# Fitting a minibinder to a DUF6916 domain

An exposed β-sheet poses a mixed chemical problem for a binder. Its nonpolar side chains offer surface to bury, but they lie among charged groups and backbone amides that give up water reluctantly unless they find new partners. Here the sheet and its flanking loops belong to a DUF6916 domain-containing protein from Pseudomonadota. A 64-residue minibinder meets them with a helix, loops and strands.

Target sequence: MELLTLEHFAAHVNETYSAQLNDNEVPFVLVEARALSTRPQQGERAAFSLLFRNGSSFLFPQQIYMMRHDSIGEVGIFLVPVAREREGFLYQAIFN

Starting binder sequence: GRRRFEAYLPDKDGLSDRQKDIFLEVAERVKELWERSFGDEYFKLIIFFDGDQLNSTAEFEEKQ

Backbone model:
């Protein structure tokens, strides 16, 4: 499996990633993919952040979610809730 | 009510300039999101590095 990079996500903003929770799937919409400003050293991945949105009033806890999307297959992504929206919450993932 | 945002980077003396710059960018973006959020009275973001890996944790507090 190749190292995930910003390019794996940048073309898929506004697309839905499905998180597997017990017997259910929970939709997280990718709403932002942002490069962090540091230049990578030799062999290092450039750091980046992702924002995901879920519209449920339920606050999903900070943890790794097994996320599925055609661009990446199935991968564990650590999400942290960072903002309350009028409907739902925004969740951030950091790749360093 | 009065709203408060905190961002904290433990063990910063042992971190590289790159790691400190990443912290600042992440904290700034989260603060921007929090400023536009609804209902939150207090938000605390802790960013830490486990080796080279960045992790974060956040606390929401809503006052009734």
């Amino acid at each position: 499996m190749e190292l995930l990079t910003l390019e794996h996500f940048a073309a898929h903003v506004n697309e839905t990633y499905s998180a597997q929770l017990n017997d259910n799937e929970v939709p997280f919409v990718l709403v932002e993919a942002r490069a962090l400003s540091t230049r990578p050293q030799q062999g290092e991945r450039a750091a980046f952040s992702l924002l995901f949105r879920n519209g449920s009033s339920f606050l999903f806890p900070q943890q790794i979610y097994m996320m599925r999307h055609d661009s990446i297959g199935e991968v564990g992504i650590f999400l942290v809730p960072v903002a309350r929206e009028r409907e739902g919450f925004l969740y951030q993932a950091i790749f360093n | 009510g009065r709203r408060r945002f905190e961002a904290y980077l433990p063990d910063k003396d042992g971190l590289s300039d790159r790691q400190k710059d990443i912290f600042l960018e992440v904290a700034e973006r989260v603060k921007e999101l929090w400023e536009r959020s609804f209902g939150d009275e207090y938000f605390k973001l802790i960013i830490f590095f486990d080796g080279d890996q960045l992790n974060s944790t956040a606390e929401f507090e809503e006052k009734q």

All structures and binding outcomes here are computational predictions, and none comes from an assay. Each mutant is built from and compared with the baseline, the best design so far. Target residues are always labelled as such; all others belong to the binder.

## Strand 3 and the loop after helix 1

The first substitution is Phe60 to Trp, in strand 3, where the phenyl ring rests against target Pro81, Val82 and Ala83. With this substitution, affinity for the target is predicted to increase, and the mutant becomes the baseline. The indole leaves target Val82, keeps the other partners and reaches target Arg84 and Phe89, probably helping by covering more surface. Binder Ser37 and Phe38 also gain contacts with target Arg84, and binder Arg18 pairs with target Glu44.

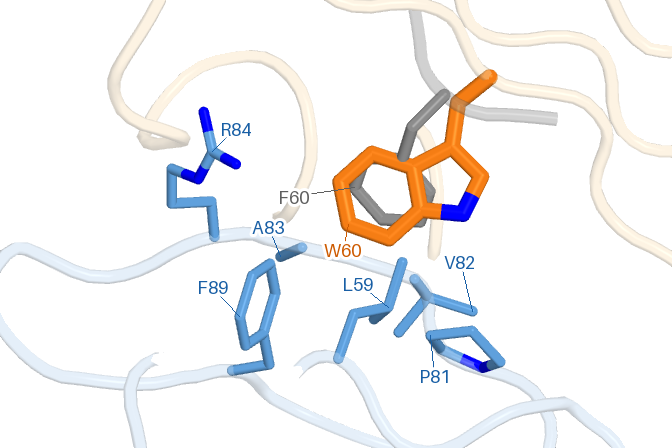
Phe60 to Trp, with the old side chain in gray, the new one in orange, and target residues including Pro81, Ala83, Arg84 and Phe89 in blue. The close-ups each come from a single predicted structure, whose polar contacts are dashed; only those that persist from model to model count as bonds in the text.

Gly39 to Glu alters a loop residue with no lasting target contact. If it is made, binding is expected to be poorer, so glycine stays. The glutamate finds no partner, and neighboring Phe38 loses its backbone hydrogen bond to target Arg84 and its packing against target Arg84 and Glu85. Glycine may permit a turn that holds Phe38 in place.

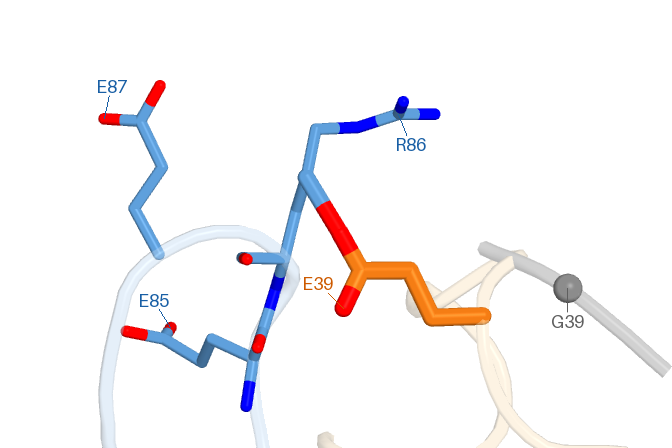
Gly39 to Glu near target Glu85, Arg86 and Glu87, with the old binder laid onto the new pose.

## Helix 1

Glu25 to His and Val30 to His come together. Glu25 lies against target Leu36 and Ser37, hydrogen bonding to the latter, while Val30 touches target Val82. Our calculations indicate that the pair strongly disfavors complex formation, and it is dropped. His25 keeps only target Leu36, whereas His30 retains target Val82 and adds a hydrogen bond to target Gln92. The cost could lie in the lost serine bond or in fitting a polar ring into a valine's space.

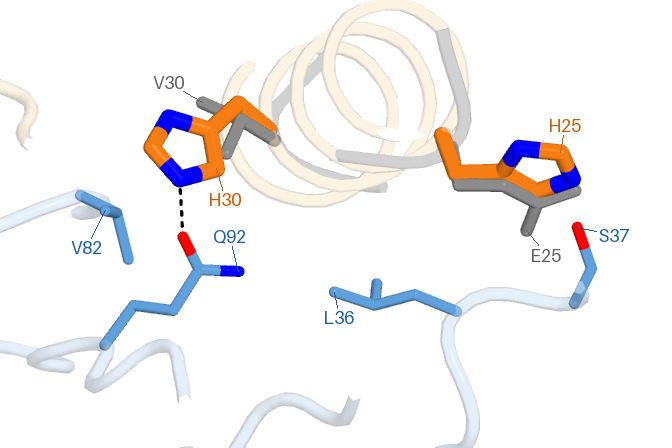
Val30 to His and Glu25 to His, with target Leu36, Ser37, Val82 and Gln92.

The next mutant combines Arg18 to Gln with Leu33 to Gln. Arg18 forms a salt bridge with target Glu44, and Leu33 sits against target Leu51. In the event of both changes, predicted affinity falls sharply, so the baseline stands. No reliable bound arrangement emerges. An amide is plausibly a poor partner for a leucine side chain, but this mutant cannot apportion the loss.

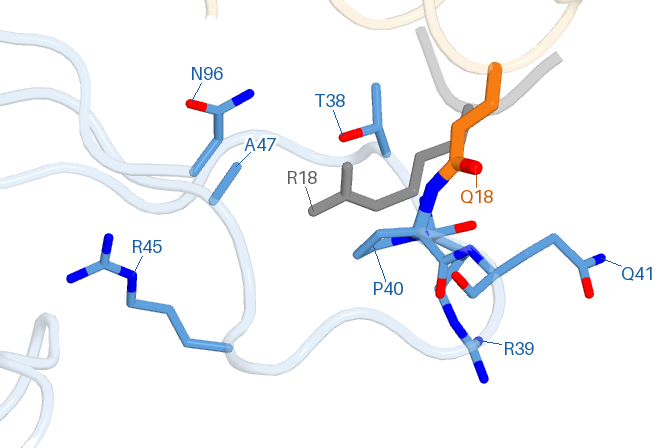
Arg18 to Gln, with target residues including Thr38, Arg39, Arg45 and Asn96.

## Around the target's C-terminus

Asp52 to Ser changes a loop residue whose backbone hydrogen bonds to target Asn96. If it is made, binding is expected to be comparable, and Asp52 is retained. Serine keeps the bond, as suits a main-chain interaction. Elsewhere, gains such as Gln53 against target Phe78 may offset losses such as the bond from Thr57 to target Gln62.

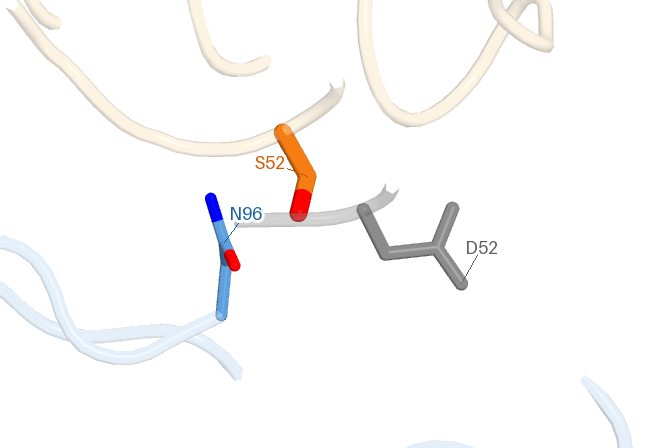
Asp52 to Ser beside target Asn96, with the old binder superimposed on the new pose.

Ile22 to Met, in the helix, accompanies Phe49 to Asn, in strand 2. Ile22 contacts target Thr38 and Ala47, while Phe49 only grazes target Asn96. The calculations indicate that this pair disfavors complex formation, and neither change is kept. Met22 touches target Ala47 and Asn96, and Asn49 has no steady partner. Binder Asp52 and Leu54 lose contacts with target Asn96, and Leu54 also leaves target Ile94, suggesting that this corner has been disturbed.

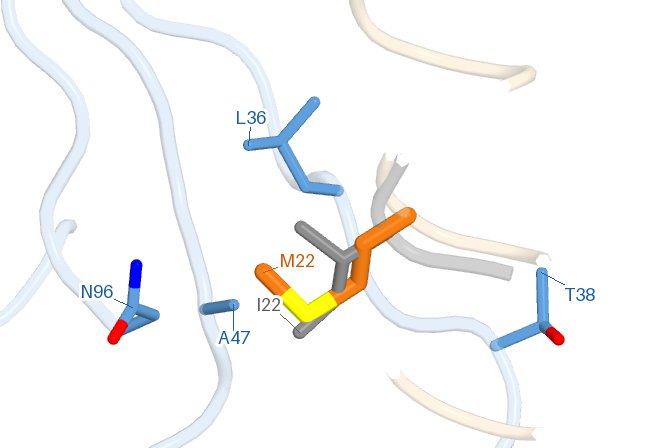
Ile22 to Met among target Leu36, Thr38, Ala47 and Asn96.

## Across the target's sheet

Ile22 to Ala is paired with Ser37 to Val. The isoleucine meets target Thr38 and Ala47, and the loop serine hydrogen bonds to the backbone of target Arg84. With these substitutions, affinity is predicted to decrease greatly, and the baseline is unchanged. The mutant cannot be placed on the target with confidence. Alanine offers less nonpolar surface and valine has no hydroxyl, so either could contribute.

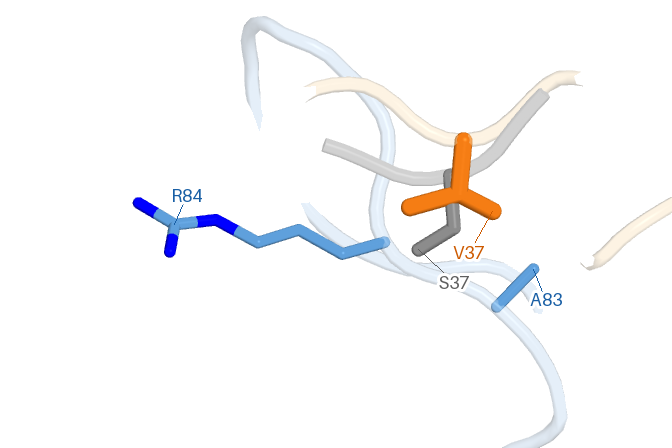
Binder Ser37 to Val beside target Ala83 and Arg84.

In strand 3, Ser56 to Tyr comes with Trp60 to Val. Ser56 lightly brushes target Gln62, Phe78, Val80 and Ile94; Trp60 covers target Pro81, Ala83, Arg84 and Phe89. If both are made, modelled binding is poorer, and the mutant is set aside. Tyr56 packs against target Val80 and Ile94 and hydrogen bonds to target Gln92, but Val60 makes no lasting contact. Losing the indole may outweigh whatever the tyrosine adds.

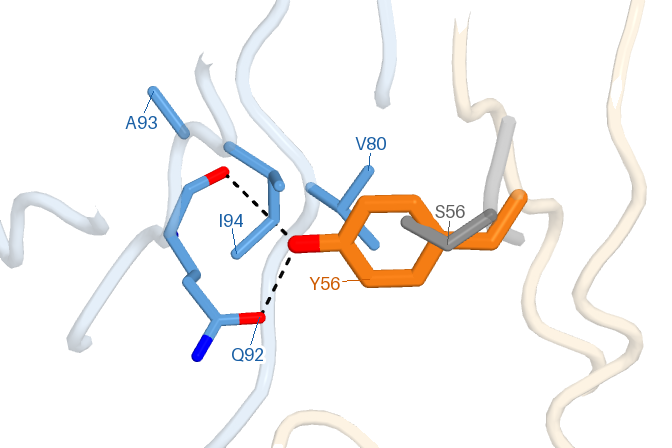
Ser56 to Tyr, with target Val80, Gln92, Ala93 and Ile94.

Arg29 to Glu reverses a charge on the helix. The arginine forms a salt bridge with target Glu32 while lying against the like-charged target Arg34. Our calculations indicate that the reversal disfavors complex formation, so arginine stays. Glu29 still touches target Arg34 and hydrogen bonds to target Ser49 and Gln92, but its carboxylate sits near target Glu32. Turning that attraction into repulsion probably costs more than the new bonds return.

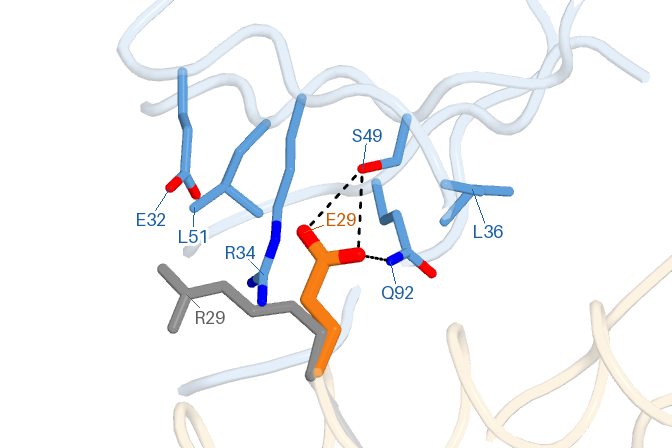
Arg29 to Glu, with target residues including Glu32, Arg34, Ser49 and Gln92.

## Target Val82 and its surroundings

Phe43 to Val removes a strand 2 ring that leans on target Val82. In this event, predicted affinity stays about the same, and Phe43 remains. Valine does not reach the target, and a salt bridge from binder Glu62 to target Arg84 also disappears. The ring's contact therefore seems dispensable.

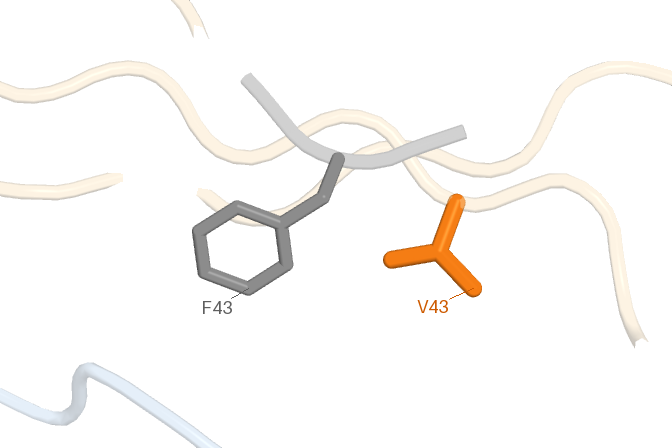
Phe43 to Val, with the old binder overlaid on the new pose and no target residue near enough to draw.

Phe38 to Leu alters the loop residue that lies along target Arg84, Glu85 and Arg86 and shares a backbone hydrogen bond with target Arg84. If it is made, binding is expected to be similar, and the baseline keeps Phe38. Leucine preserves all these contacts, while binder Asp21 gains a salt bridge to target Arg39. An aliphatic side chain apparently serves as well as a ring here.

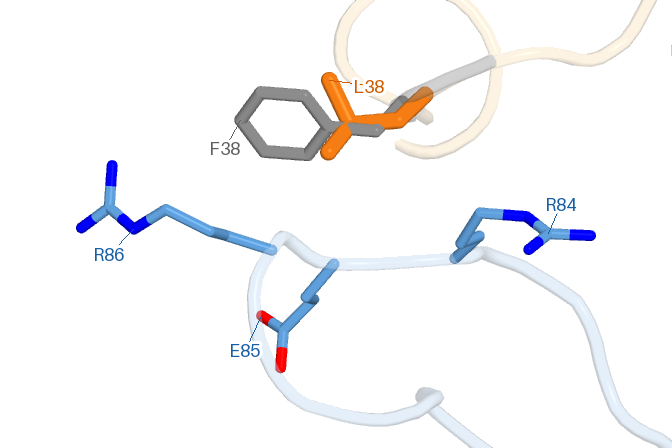
Phe38 to Leu alongside target Arg84, Glu85 and Arg86.

Phe43 to Ile again replaces the ring beside target Val82. The calculations indicate that this substitution disfavors complex formation, and it is discarded. Isoleucine still touches target Val82. Since valine loses that contact without penalty, the contacts do not explain the result.

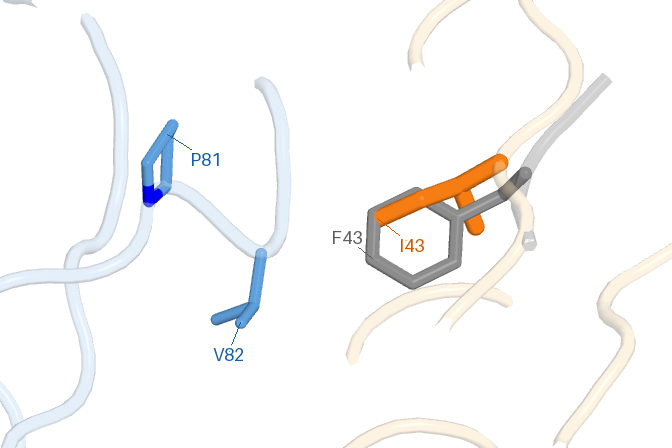
Phe43 to Ile near target Pro81 and Val82.

## Helix 1 opposite target Leu51

Leu33 to Ala shortens the side chain resting on target Leu51. With this substitution, affinity is predicted to drop steeply, so leucine is kept. The model yields no dependable complex. A methyl group is probably too short to fill the space between helix and sheet.

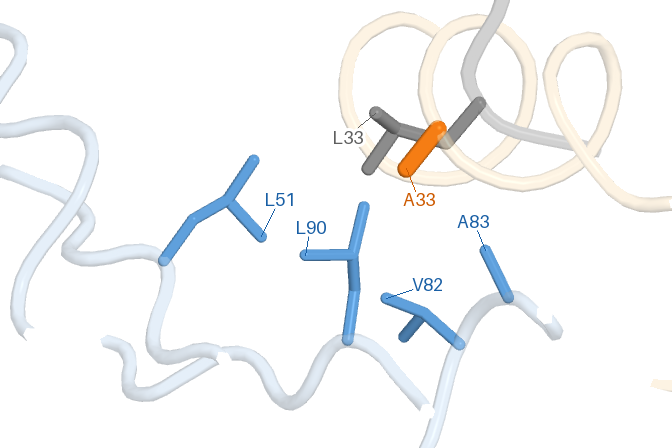
Leu33 to Ala, with target Leu51, Val82, Ala83 and Leu90.

Leu33 to Ile puts an isomer in place of the same partner of target Leu51. If it is made, binding is expected to be much poorer, and the baseline again stands. Ile33 reaches target Leu51, but Val26 loses target Leu36, Ser37 loses its bond to target Arg84, and Phe38 no longer packs against that arginine. Branching next to the backbone may shift the helix and loop. Together with the alanine and glutamine mutants, this suggests a need for leucine's shape as well as its hydrophobicity.

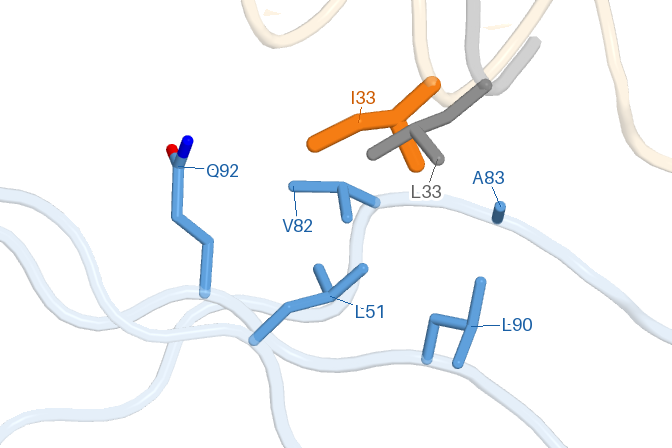
Leu33 to Ile, with target Leu51, Val82, Ala83, Leu90 and Gln92.

## The flanks of the interface

Asp40 to Leu is combined with Leu54 to Ile. Loop residue Asp40 has no steady target partner; Leu54, in strand 3, contacts target Ile94 and Asn96 and bonds to the latter through its backbone. Our calculations indicate that the pair favors complex formation, and it becomes the baseline. Leu40 settles against target Ala83 and Arg84. Ile54 keeps the packing without the backbone bond, and Trp60 leaves target Phe89. New nonpolar burial at position 40 is a plausible cause, though neither substitution is tested alone.

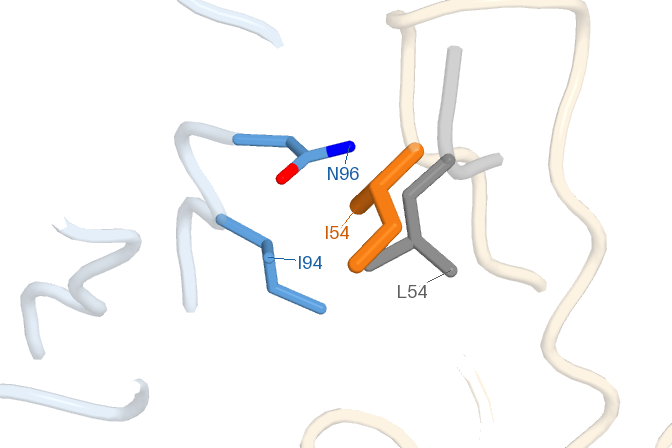
Leu54 to Ile beside target Ile94 and Asn96.

Ile22 to Phe and Val30 to Ala redistribute bulk along the helix. In this baseline, Ile22 touches target Ala47 and Val30 touches target Val82. In the event of both changes, predicted affinity decreases greatly, and neither is kept. Phe22 spreads over target Leu36, Thr38 and Ala47, but Ala30 loses contact. Val26 also leaves target Leu36, and Arg18 loses a hydrogen bond to target Asn96. The ring may displace the helix, the alanine may leave a gap, or both.

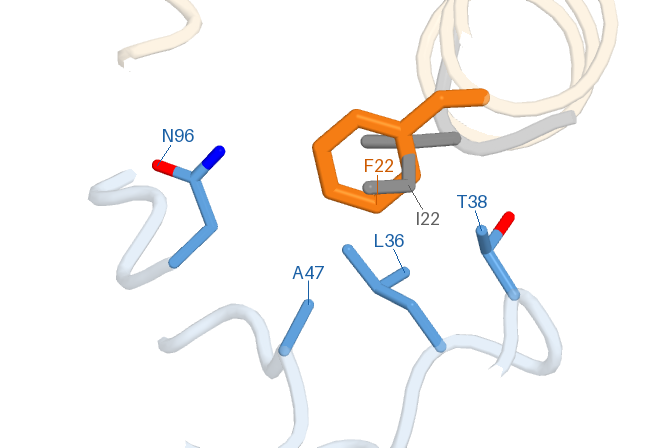
Ile22 to Phe among target Leu36, Thr38, Ala47 and Asn96.

Asn55 to Ala changes a strand 3 residue without a persistent target contact. If it is made, binding is expected to be poorer, so asparagine remains. Ala55 just skims target Phe78. The backbone at Gly51 and Asp52 gains hydrogen bonds to the target, while Arg18 loses its bond to target Asn96. These mixed shifts give no clear explanation.

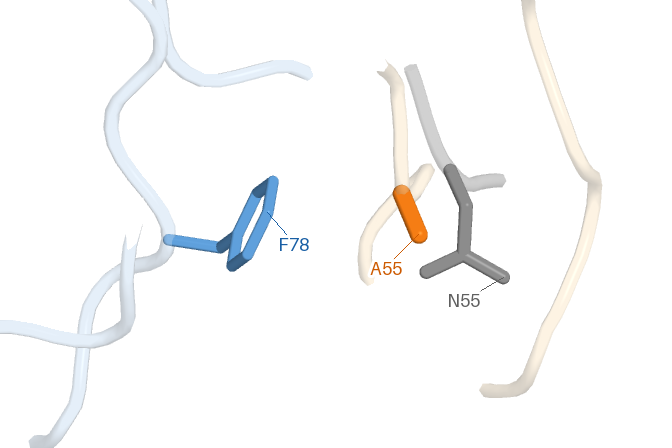
Asn55 to Ala near target Phe78.

Arg18 to Gln, now on its own, replaces a helix residue that hydrogen bonds to target Asn96. The calculations indicate that it favors complex formation, and it is carried forward. Gln18 makes only glancing contact with target Arg39, while Ile54 gains a backbone hydrogen bond to target Asn96. Removing a positive charge near target Arg39 may let this edge settle. The result also points to Leu33 to Gln as the likelier cause of the earlier double mutant's loss, although the baselines differ.

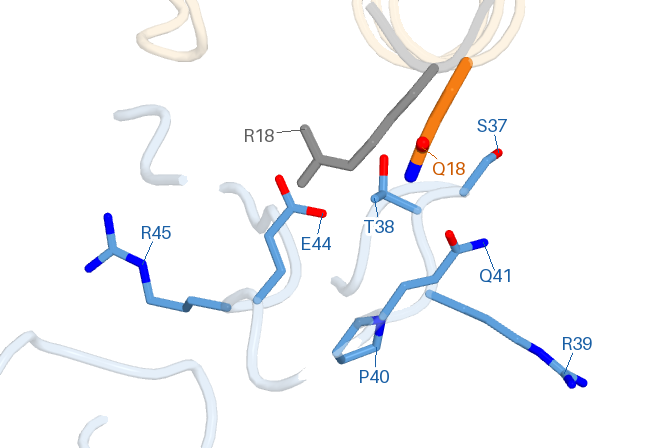
Arg18 to Gln, with target residues including Thr38, Arg39, Glu44 and Arg45.

## The whole interface

The best design carries Arg18 to Gln, Asp40 to Leu, Leu54 to Ile and Phe60 to Trp. It is predicted to bind far better than the starting design, and its interface is modelled with confidence.

Final binder sequence: GRRRFEAYLPDKDGLSDQQKDIFLEVAERVKELWERSFGLEYFKLIIFFDGDQINSTAEWEEKQ

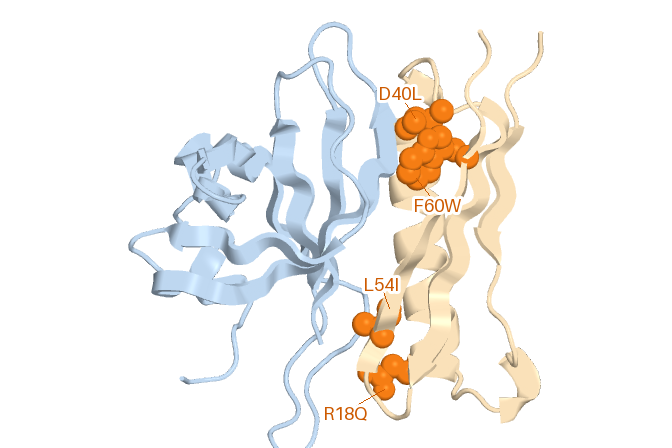
The final complex, with the target in pale blue, the binder in pale orange and the side chains that differ from the start as orange spheres.

The predictions favor a helix whose aliphatic face closely fits the target's sheet. The clearest preference is for leucine at position 33, against target Leu51, where both truncation and altered branching are very costly. Ile22, Val26 and Val30 continue this face over target Leu36, Ile94 and Val82. Every mutant altered at 22 or 30 fares worse, though each also carries another substitution. Position 29 favors arginine over an acid opposite target Glu32.

Around the helix, the modelled interface favors a large aromatic at 60, which in the final design lies on target Leu59 and Pro81. It also favors Leu40 and Ile54 as a pair, and neutral glutamine over arginine at 18. The loop beside target Arg84 accepts phenylalanine or leucine at 38 and prefers glycine to glutamate at 39. Position 52 acts through its backbone and accepts aspartate or serine, whereas isoleucine at 43 and alanine at 55 are disfavored for unclear reasons. Above all, the predictions argue against disturbing the helix's fit, or giving up the indole or the Arg29 salt bridge in exchange for extra hydrogen bonds.